# Side-chain replacements in an antibody Fv against a tRNA/rRNA methyltransferase

A surface that mixes lysines, carboxylates, amides and small hydrophobic patches poses a difficult chemical problem. A binder must cover the nonpolar groups while compensating any polar groups it strips of water. The site considered here, on the tRNA/rRNA methyltransferase of Formosa sp. Hel1_33_131, was such a surface.

Target sequence, possibly one domain of the protein: MQLNHYTSKFTKQQFPIVLISDNVSHAANLGSLFRTADAFGIEHLILGGPVVELGRKFTRTSRATEQSVSFEQVETLSDKIQELKAQNYILIALEITDKSIPISELKLKKNSKIAFVIGDESHGISASILECCDSVVHIEMYGQNSSMNVVQATSIALYEFTKKLSKNS

Starting Fv: VH: EVQLVESGGGLVQPGGSLRLSCAASGFTLEDYRIHWVRQAPGKGLEWVASINFDIDKGYYADSVKGRFTISADTSKNTAYLQMNSLRAEDTAVYYCARGSPYLLGYFAYWGQGTLVTVSS VL: DIQMTQSPSSLSASVGDRVTITCRASQSIVSMLAWYQQKPGKAPKLLIYSASNLQSGVPSRFSGSRSGTDFTLTISSLQPEDFATYYCQQYWSNPSTFGQGTKVEIK

Folding the sequences together gives this model.
């Protein structure tokens, strides 16, 4: 018997994860991002960059999750990041860099609060934001032209975070 | 009352090793980010190392990377700085410090420091 | 790395003077800047955090301000106990970095 969200056996839970988008702007990606944020029970979603209209192409992919996900849009992320650091959030970026580690190797203490940063579909996360992160993680890939949609990579990362936080709670 | 007490300083030859200790009381060490800051005689402050217990990650100044290792024994509420391949320019008073709020990297609480002298 | 350029390196002042010390960051650090006072033979003491927030127990004659990447520590009326060396510190990014210090001496 297939189950749906009204008949599912999942325990509803919110995790101490704030998801930060550094200019994810394409409507389908934004819609998928809201759906992913709802599915993993994230605390709050911050959309950084120019304000994006949440029109029909977005609502087609979001499946109404913008009504249940706490979110805000800000043009400049740095002040929000300062606020999160002051509230004891650990800043973790999703990016492939010379200093990034596989997310599977990231350790998380049970009481940790996470501000998780993802980047522009084309340009990734800005250098100034990467410099202030506590850790930079990547999803290990094994293909020849390894390029993963930002929302797909985010979903994998959120699965790892919620697993790590559930195991330690 | 929050207290940090450094120990383990002393005289050591170039190329030698020392381990500094920072004994914490009045708070749980692993709930906070712990830092080492040093000051050469007559000179300014230099951040050396930090540990983030939430992700078990050490951070190091370029001047000490590969030579120094920050660690802790949470059962003793004590942080450590293992200093290897010591050089004359490592001669300094070494301070242990903690922030408030507990994860930020400014230093509301300081120990009194321990002197490390690297000399032949 | 973010360089913190502190000026002046030293100054002479009299009790009652208004003293201003500046610190410039090589790039944006938002307001994640702290000021410290250090007397000879003592550990540094936190005065200001977040550019302008006065640490508990610090006299109100100390204040901090920000304009872009320029940060200022002001002592509105210098007291005898304020003769010390002052340091700024950015804690926006790793590595955290300090200015070179400003020694405030009696004139």
């Amino acid at each position: 018997m297939q189950l749906n969200h009204y008949t599912s056996k999942f325990t509803k839970q919110q995790f101490p994860i704030v998801l930060i988008s550094d200019n994810v702007s394409h409507a389908a990606n934004l819609g998928s991002l809201f759906r992913t944020a709802d599915a993993f029970g994230i605390e709050h979603l911050i959309l950084g960059g120019p304000v994006v209209e949440l029109g029909r192409k977005f609502t087609r992919t979001s499946r109404a999750t913008e009504q249940s996900v706490s979110f805000e849009q800000v043009e400049t992320l740095s002040d929000k990041i300062q606020e999160l650091k002051a509230q004891n959030y650990i800043l973790i970026a999703l990016e492939i860099t010379d200093k990034s580690i596989p997310i599977s190797e990231l350790k998380l203490k049970k009481n940790s609060k996470i501000a998780f940063v993802i980047g522009d579909e084309s340009h990734g996360i800005s250098a100034s934001i990467l410099e202030c992160c506590d850790s930079v993680v990547h999803i290990e890939m094994y293909g020849q032209n390894s390029s993963m949609n930002v929302v797909q990579a985010t979903s994998i990362a959120l699965y790892e975070f919620t697993k790590k936080l559930s195991k330690n709670s | 009352e929050v207290q940090l007490v450094e120990s383990g300083g002393g005289l050591v030859q170039p190329g030698g090793s020392l381990r500094l200790s920072c004994a914490a009381s009045g708070f749980t060490l692993e709930d906070y980010r712990i830092h080492w800051v040093r000051q050469a005689p007559g000179k300014g402050l230099e951040w050396v190392a930090s540990i983030n217990f939430d992700i078990d990650k050490g951070y190091y100044a370029d001047s000490v990377k590969g030579r120094f290792t920050i660690s802790a024994d949470t059962s003793k509420n004590t942080a450590y700085l293992q200093m290897n391949s010591l050089r004359a320019e490592d001669t300094a008073v070494y301070y242990c410090a903690r922030g408030s709020p507990y994860l930020l990297g400014y230093f509301a609480y300081w120990g009194q420091g321990t002197l490390v002298t690297v000399s032949s | 790395d973010i360089q913190m350029t502190q000026s002046p390196s030293s100054l002479s002042a009299s009790v009652g003077d208004r003293v201003t010390i500046t610190c410039r960051a090589s790039q944006s650090i938002v307001s994640m800047l702290a000021w410290y006072q250090q007397k000879p033979g003592k550990a540094p003491k936190l005065l200001i955090y977040s550019a302008s927030n006065l640490q508990s127990g610090v006299p109100s004659r100390f204040s901090g301000s920000r304009s872009g990447t320029d940060f200022t520590l002001t002592i509105s009326s210098l007291q005898p106990e304020d003769f010390a060396t002052y340091y700024c510190q950015q804690y926006w990014s790793n590595p955290s970095t300090f200015g070179q210090g400003t020694k405030v001496e009696i004139k």

All structures and effects on binding described here were computed, and none was measured in an experiment. Binder residues are labelled heavy or light, and numbering is sequential along each chain.

In the starting model, CDR-H2 lay against target I90, L106, K107, K109 and D134, while CDR-H3 met target K85, A86 and N88. The light chain covered helical target residues including S78, Q82 and C132. Each mutant was made from, and compared with, the best design so far, called the working design.

## Heavy F53L/D56R

Predicted binding was much weaker with heavy F53L/D56R. Heavy F53 had only grazed target K109, but heavy D56 had formed a salt bridge with target K107. The mutant could not be placed reliably. Repulsion between arginine and that lysine was a plausible cause, though the replacement was not tested alone.

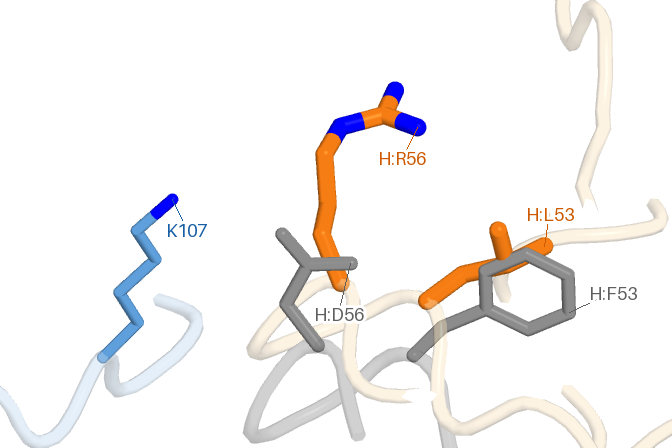
Heavy F53L/D56R overlaid on the earlier pose near target K107, with old side chains gray, new ones orange and target residues blue. In every panel, a dashed line is a polar contact in that particular model; the text counts only contacts that most of the models share.

## Heavy Y102K and light M32D

Heavy Y102K with light M32D was predicted to be beneficial. Heavy K102 packed against target N88, as the tyrosine had. Light M32 had rested against target Q82 and K85, whereas aspartate kept the Q82 packing, hydrogen-bonded to that residue and formed a salt bridge with K85. Supplying polar partners probably helped, although the credit could not be divided between the replacements. Both entered the working design.

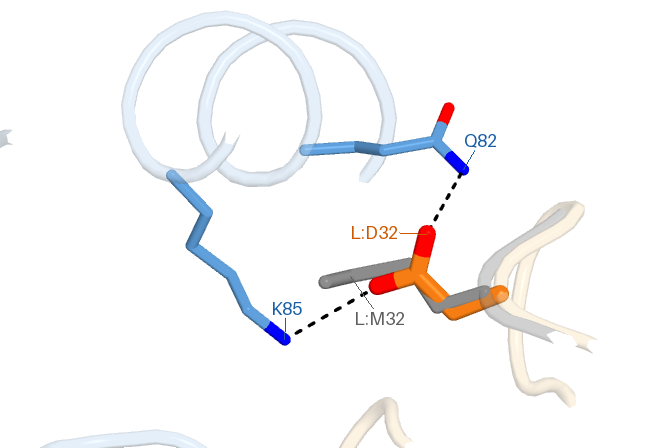
Light M32D with target Q82 and K85.

## Heavy Y59W and light S31Y

The mutant carrying heavy Y59W and light S31Y was expected to be a much weaker binder. Tryptophan still packed against target D134 but lacked the tyrosine's hydrogen bond to its backbone. Light residue 31 remained marginal, brushing target D79 instead of Q82, and light W92 lost contact with target Q82. The added bulk may have disturbed the fit.

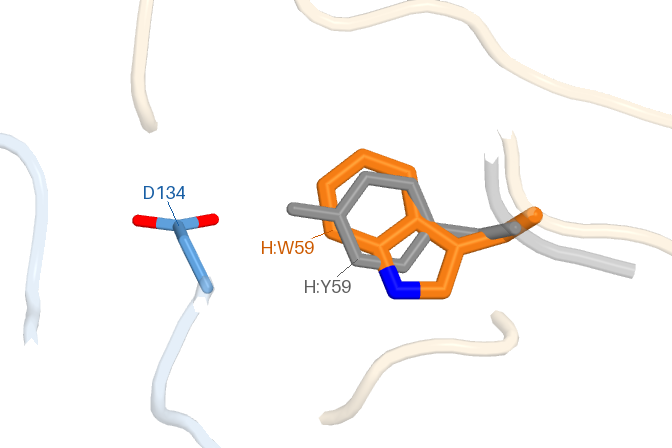
Heavy Y59W beside target D134.

## Heavy D54P/Y59R

Heavy D54P/Y59R was predicted to be strongly deleterious. Proline preserved the backbone hydrogen bond with target K109 but gave up the aspartate's packing against target I90 and hydrogen bond to target S112. Arginine bonded to the backbone of target C133 and D134 without the tyrosine's packing. Light Q27 and W92 also lost contacts, suggesting a disturbance that spread across the interface.

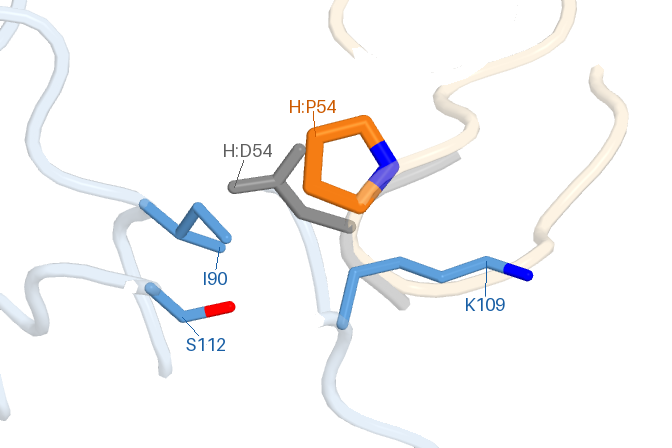
Heavy D54P with target I90, K109 and S112.

## Heavy F53L/I55V

With heavy F53L/I55V, predicted binding was weaker. Leucine, like phenylalanine, hardly reached target K109. Heavy I55 had packed against target I90, L106 and D134, but the shorter valine reached only L106. Poorer coverage of this largely hydrophobic patch was the likeliest explanation.

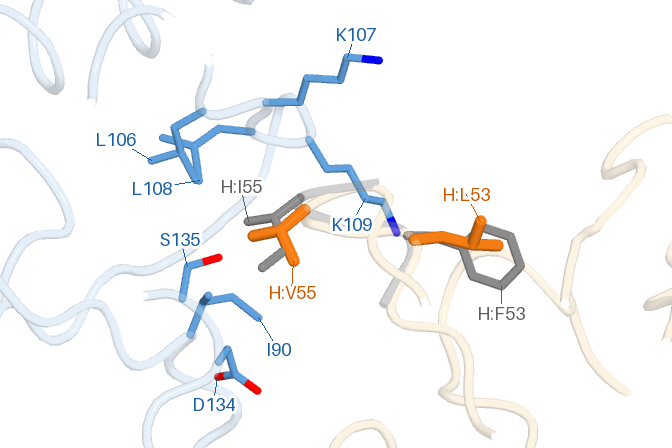
Heavy F53L/I55V near target I90, L106, K109 and D134.

## Heavy D54E/I55R

Heavy D54E/I55R was expected to give a far weaker binder. Heavy D54 had engaged target I90, K109 and S112, next to the patch covered by heavy I55. No dependable model of the new complex emerged, so a penalty for putting charged arginine against target I90 and L106 remained an inference.

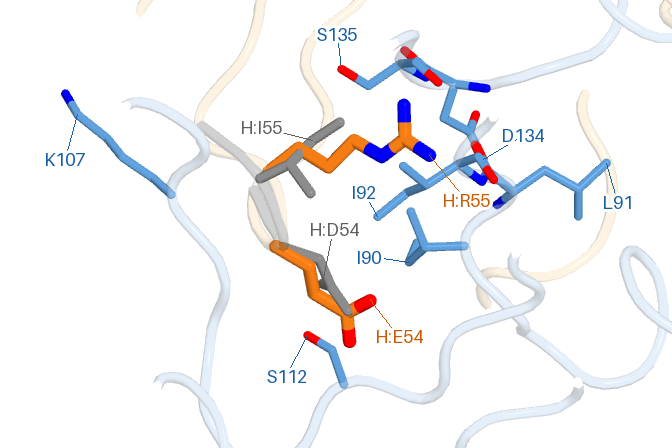
Heavy D54E/I55R overlaid on the earlier pose near target I90, K107, S112 and D134.

## Heavy R33K/L103V

Heavy R33K/L103V was predicted to be neutral. Lysine preserved the arginine's salt bridge with target D134. Valine still packed against target N88, although the backbone hydrogen bond to it disappeared. Keeping the charge at one position and the packing at the other apparently sufficed, but the pair was not carried forward.

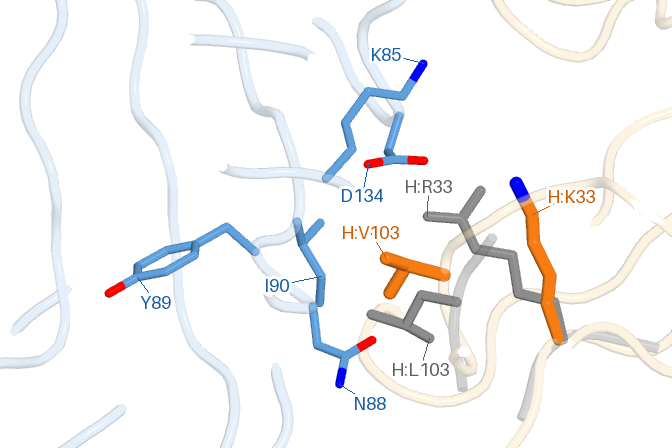
Heavy R33K/L103V near target K85, N88 and D134.

## Heavy D54E and light V30L

Predicted binding became much weaker with heavy D54E and light V30L. Both positions kept their partners: target I90, K109 and S112 for glutamate, and target S78 and Q82 for leucine. Light W92, however, lost its packing against target S78, I81 and Q82. The larger leucine may have displaced this tryptophan, an example of how a conservative replacement could act through a neighbour.

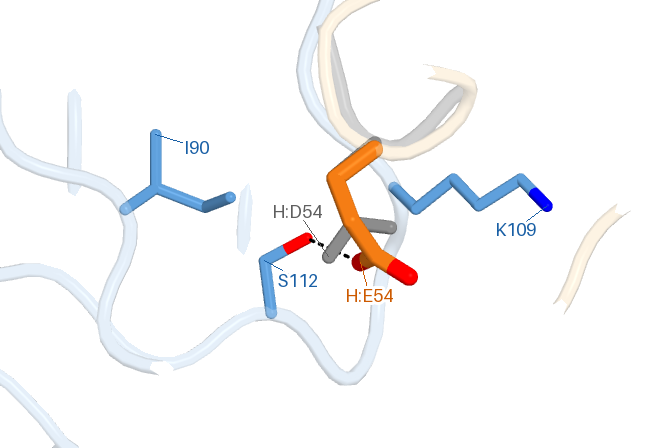
Heavy D54E beside target I90, K109 and S112.

## Heavy D54E/Y59L

Heavy D54E/Y59L left predicted binding about the same, and the working design stood. Glutamate again preserved the aspartate's contacts. Leucine lost the tyrosine's hold on target D134, while light N94 gained a backbone hydrogen bond with target E131, perhaps in compensation. Heavy Y59 was thus dispensable in this setting, and the tolerance of heavy D54E cast further suspicion on light V30L in the previous mutant.

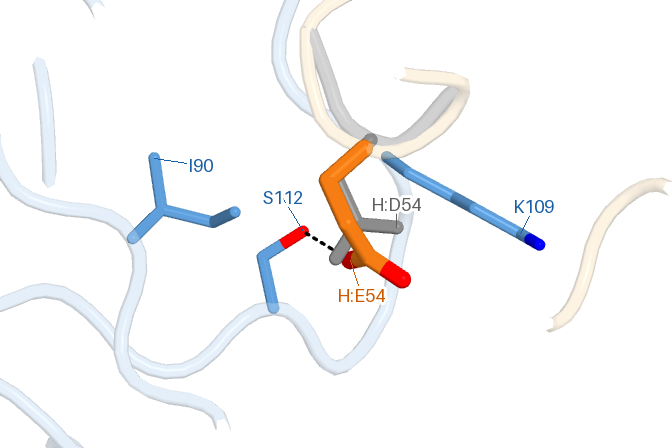
Heavy D54E with target I90, K109 and S112.

## Heavy L103D/G105R

The heavy L103D/G105R mutant was expected to be a stronger binder. Heavy L103 had packed against target N88 and hydrogen-bonded to it through the backbone. Aspartate only skimmed the surface, and heavy L104 took over both roles. Where glycine had made no lasting contact, heavy R105 now packed against target K85 in place of heavy L104.

The rearranged loop may have fitted well enough to outweigh bringing two positive charges together. Both replacements joined the working design, in which light D32 no longer formed its salt bridge with target K85.

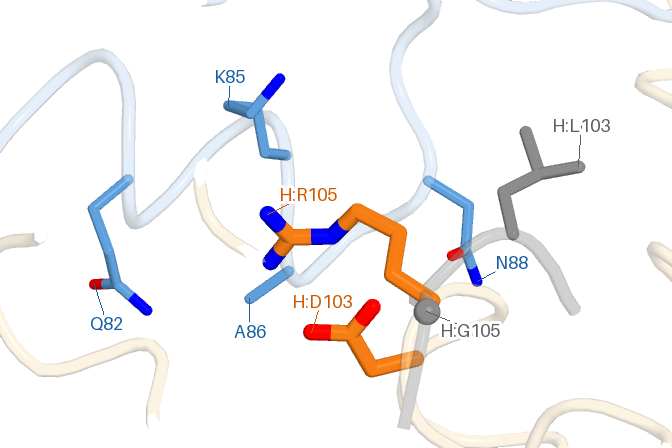
Heavy L103D/G105R near target Q82, K85, A86 and N88, with the old binder overlaid on the new pose.

## Heavy D54E/I55E

Heavy D54E/I55E was predicted to be highly deleterious. The original pair had contacted target I90, L106, K109, S112 and D134, but the mutant's position was too uncertain to assign contacts. Since heavy D54E had been tolerated once, the more likely fault was a charge in place of hydrophobic heavy I55.

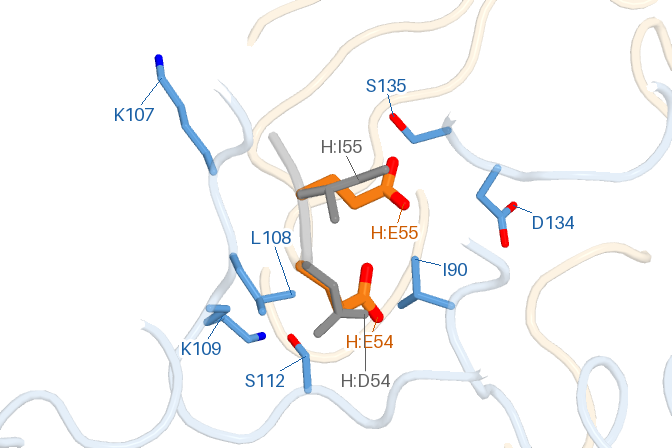
Heavy D54E/I55E overlaid on the earlier pose near target I90, K109, S112 and D134.

## Heavy Y59A/R105Y

For heavy Y59A/R105Y, predicted binding was far weaker. Alanine lost the tyrosine's contacts with target D134, while heavy Y105 hydrogen-bonded to that residue instead of packing against target K85. Heavy L104 also let go of target N88. These losses apparently outweighed the gains, which included a restored salt bridge between light D32 and target K85.

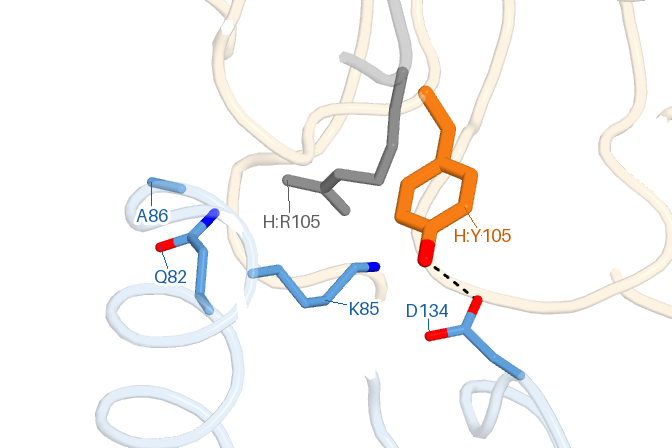
Heavy R105Y with target Q82, K85, A86 and D134.

## Heavy D103R and light D32L

Combining heavy D103R with light D32L was predicted to be deleterious. Arginine engaged target N88 more closely than aspartate had, but heavy L104 lost its hydrogen bond there, and heavy D54 lost contact with target S112. Light L32 kept the packing against target Q82 without the hydrogen bond. The new contacts seemingly did not repay these polar losses.

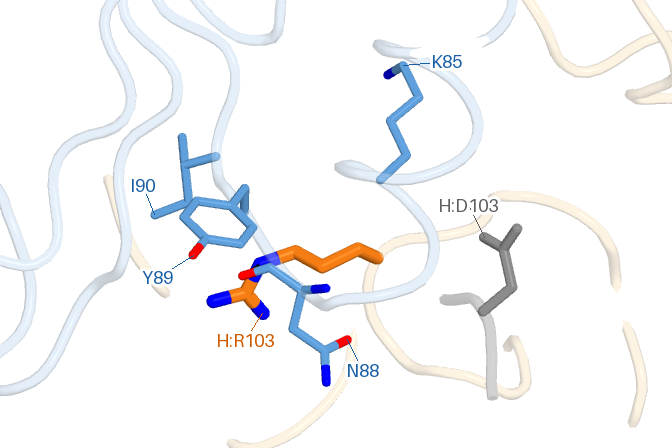
Heavy D103R near target K85, N88, Y89 and I90, with the old binder overlaid on the new pose.

## Heavy R105M and light S93A

A weaker binder was expected from heavy R105M with light S93A. Methionine removed the like-charge pairing with target K85 but also the packing, and heavy L104 lost its hydrogen bond to target N88. Light A93 lay against target E131, whereas serine had met target C132. The result was consistent with arginine supporting the CDR-H3 arrangement, though either replacement could have been responsible.

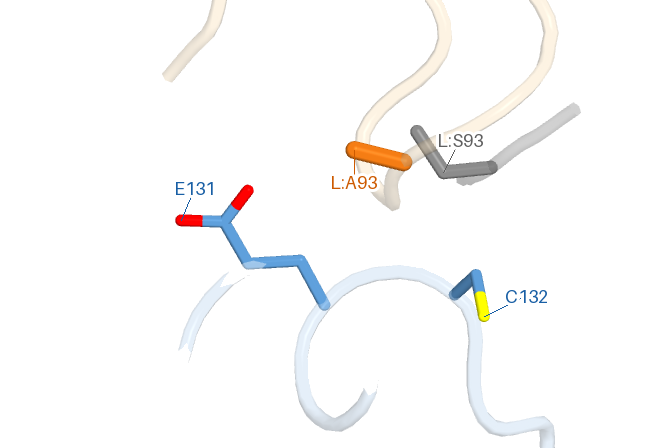
Light S93A with target E131 and C132.

## The final design

The best design carried heavy Y102K/L103D/G105R and light M32D: VH: EVQLVESGGGLVQPGGSLRLSCAASGFTLEDYRIHWVRQAPGKGLEWVASINFDIDKGYYADSVKGRFTISADTSKNTAYLQMNSLRAEDTAVYYCARGSPKDLRYFAYWGQGTLVTVSS VL: DIQMTQSPSSLSASVGDRVTITCRASQSIVSDLAWYQQKPGKAPKLLIYSASNLQSGVPSRFSGSRSGTDFTLTISSLQPEDFATYYCQQYWSNPSTFGQGTKVEIK

Its predicted binding was much stronger than that of the starting Fv, and its interface was modelled with confidence.

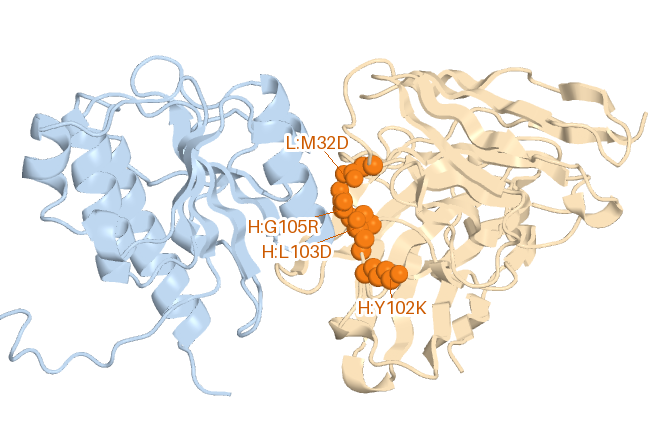
The final complex, with the target pale blue, the binder pale orange and side chains that differ from the start as orange spheres.

## What this target wants from a binder

In CDR-H2, the predictions favored isoleucine at heavy 55 against target I90 and L106, an acidic side chain at heavy 54 reaching target S112, and aspartate at heavy 56 opposite target K107. Either arginine or lysine at heavy 33 paired with target D134.

Along the helices, they favored a hydrogen-bonding aspartate at light 32 for target Q82, a compact valine at light 30, and room for light W92 to pack. In CDR-H3, they favored heavy D103 and R105 together, with heavy L104 against target N88.

The predictions disfavored mutants with a charged or shorter residue at heavy 55, proline at heavy 54, arginine at heavy 56, extra bulk at light 30 or 31, or loss of heavy R105. Tyrosine remained the safest choice at heavy 59, although leucine was tolerated once. Because every mutant carried two replacements, these preferences for single positions remained inferences.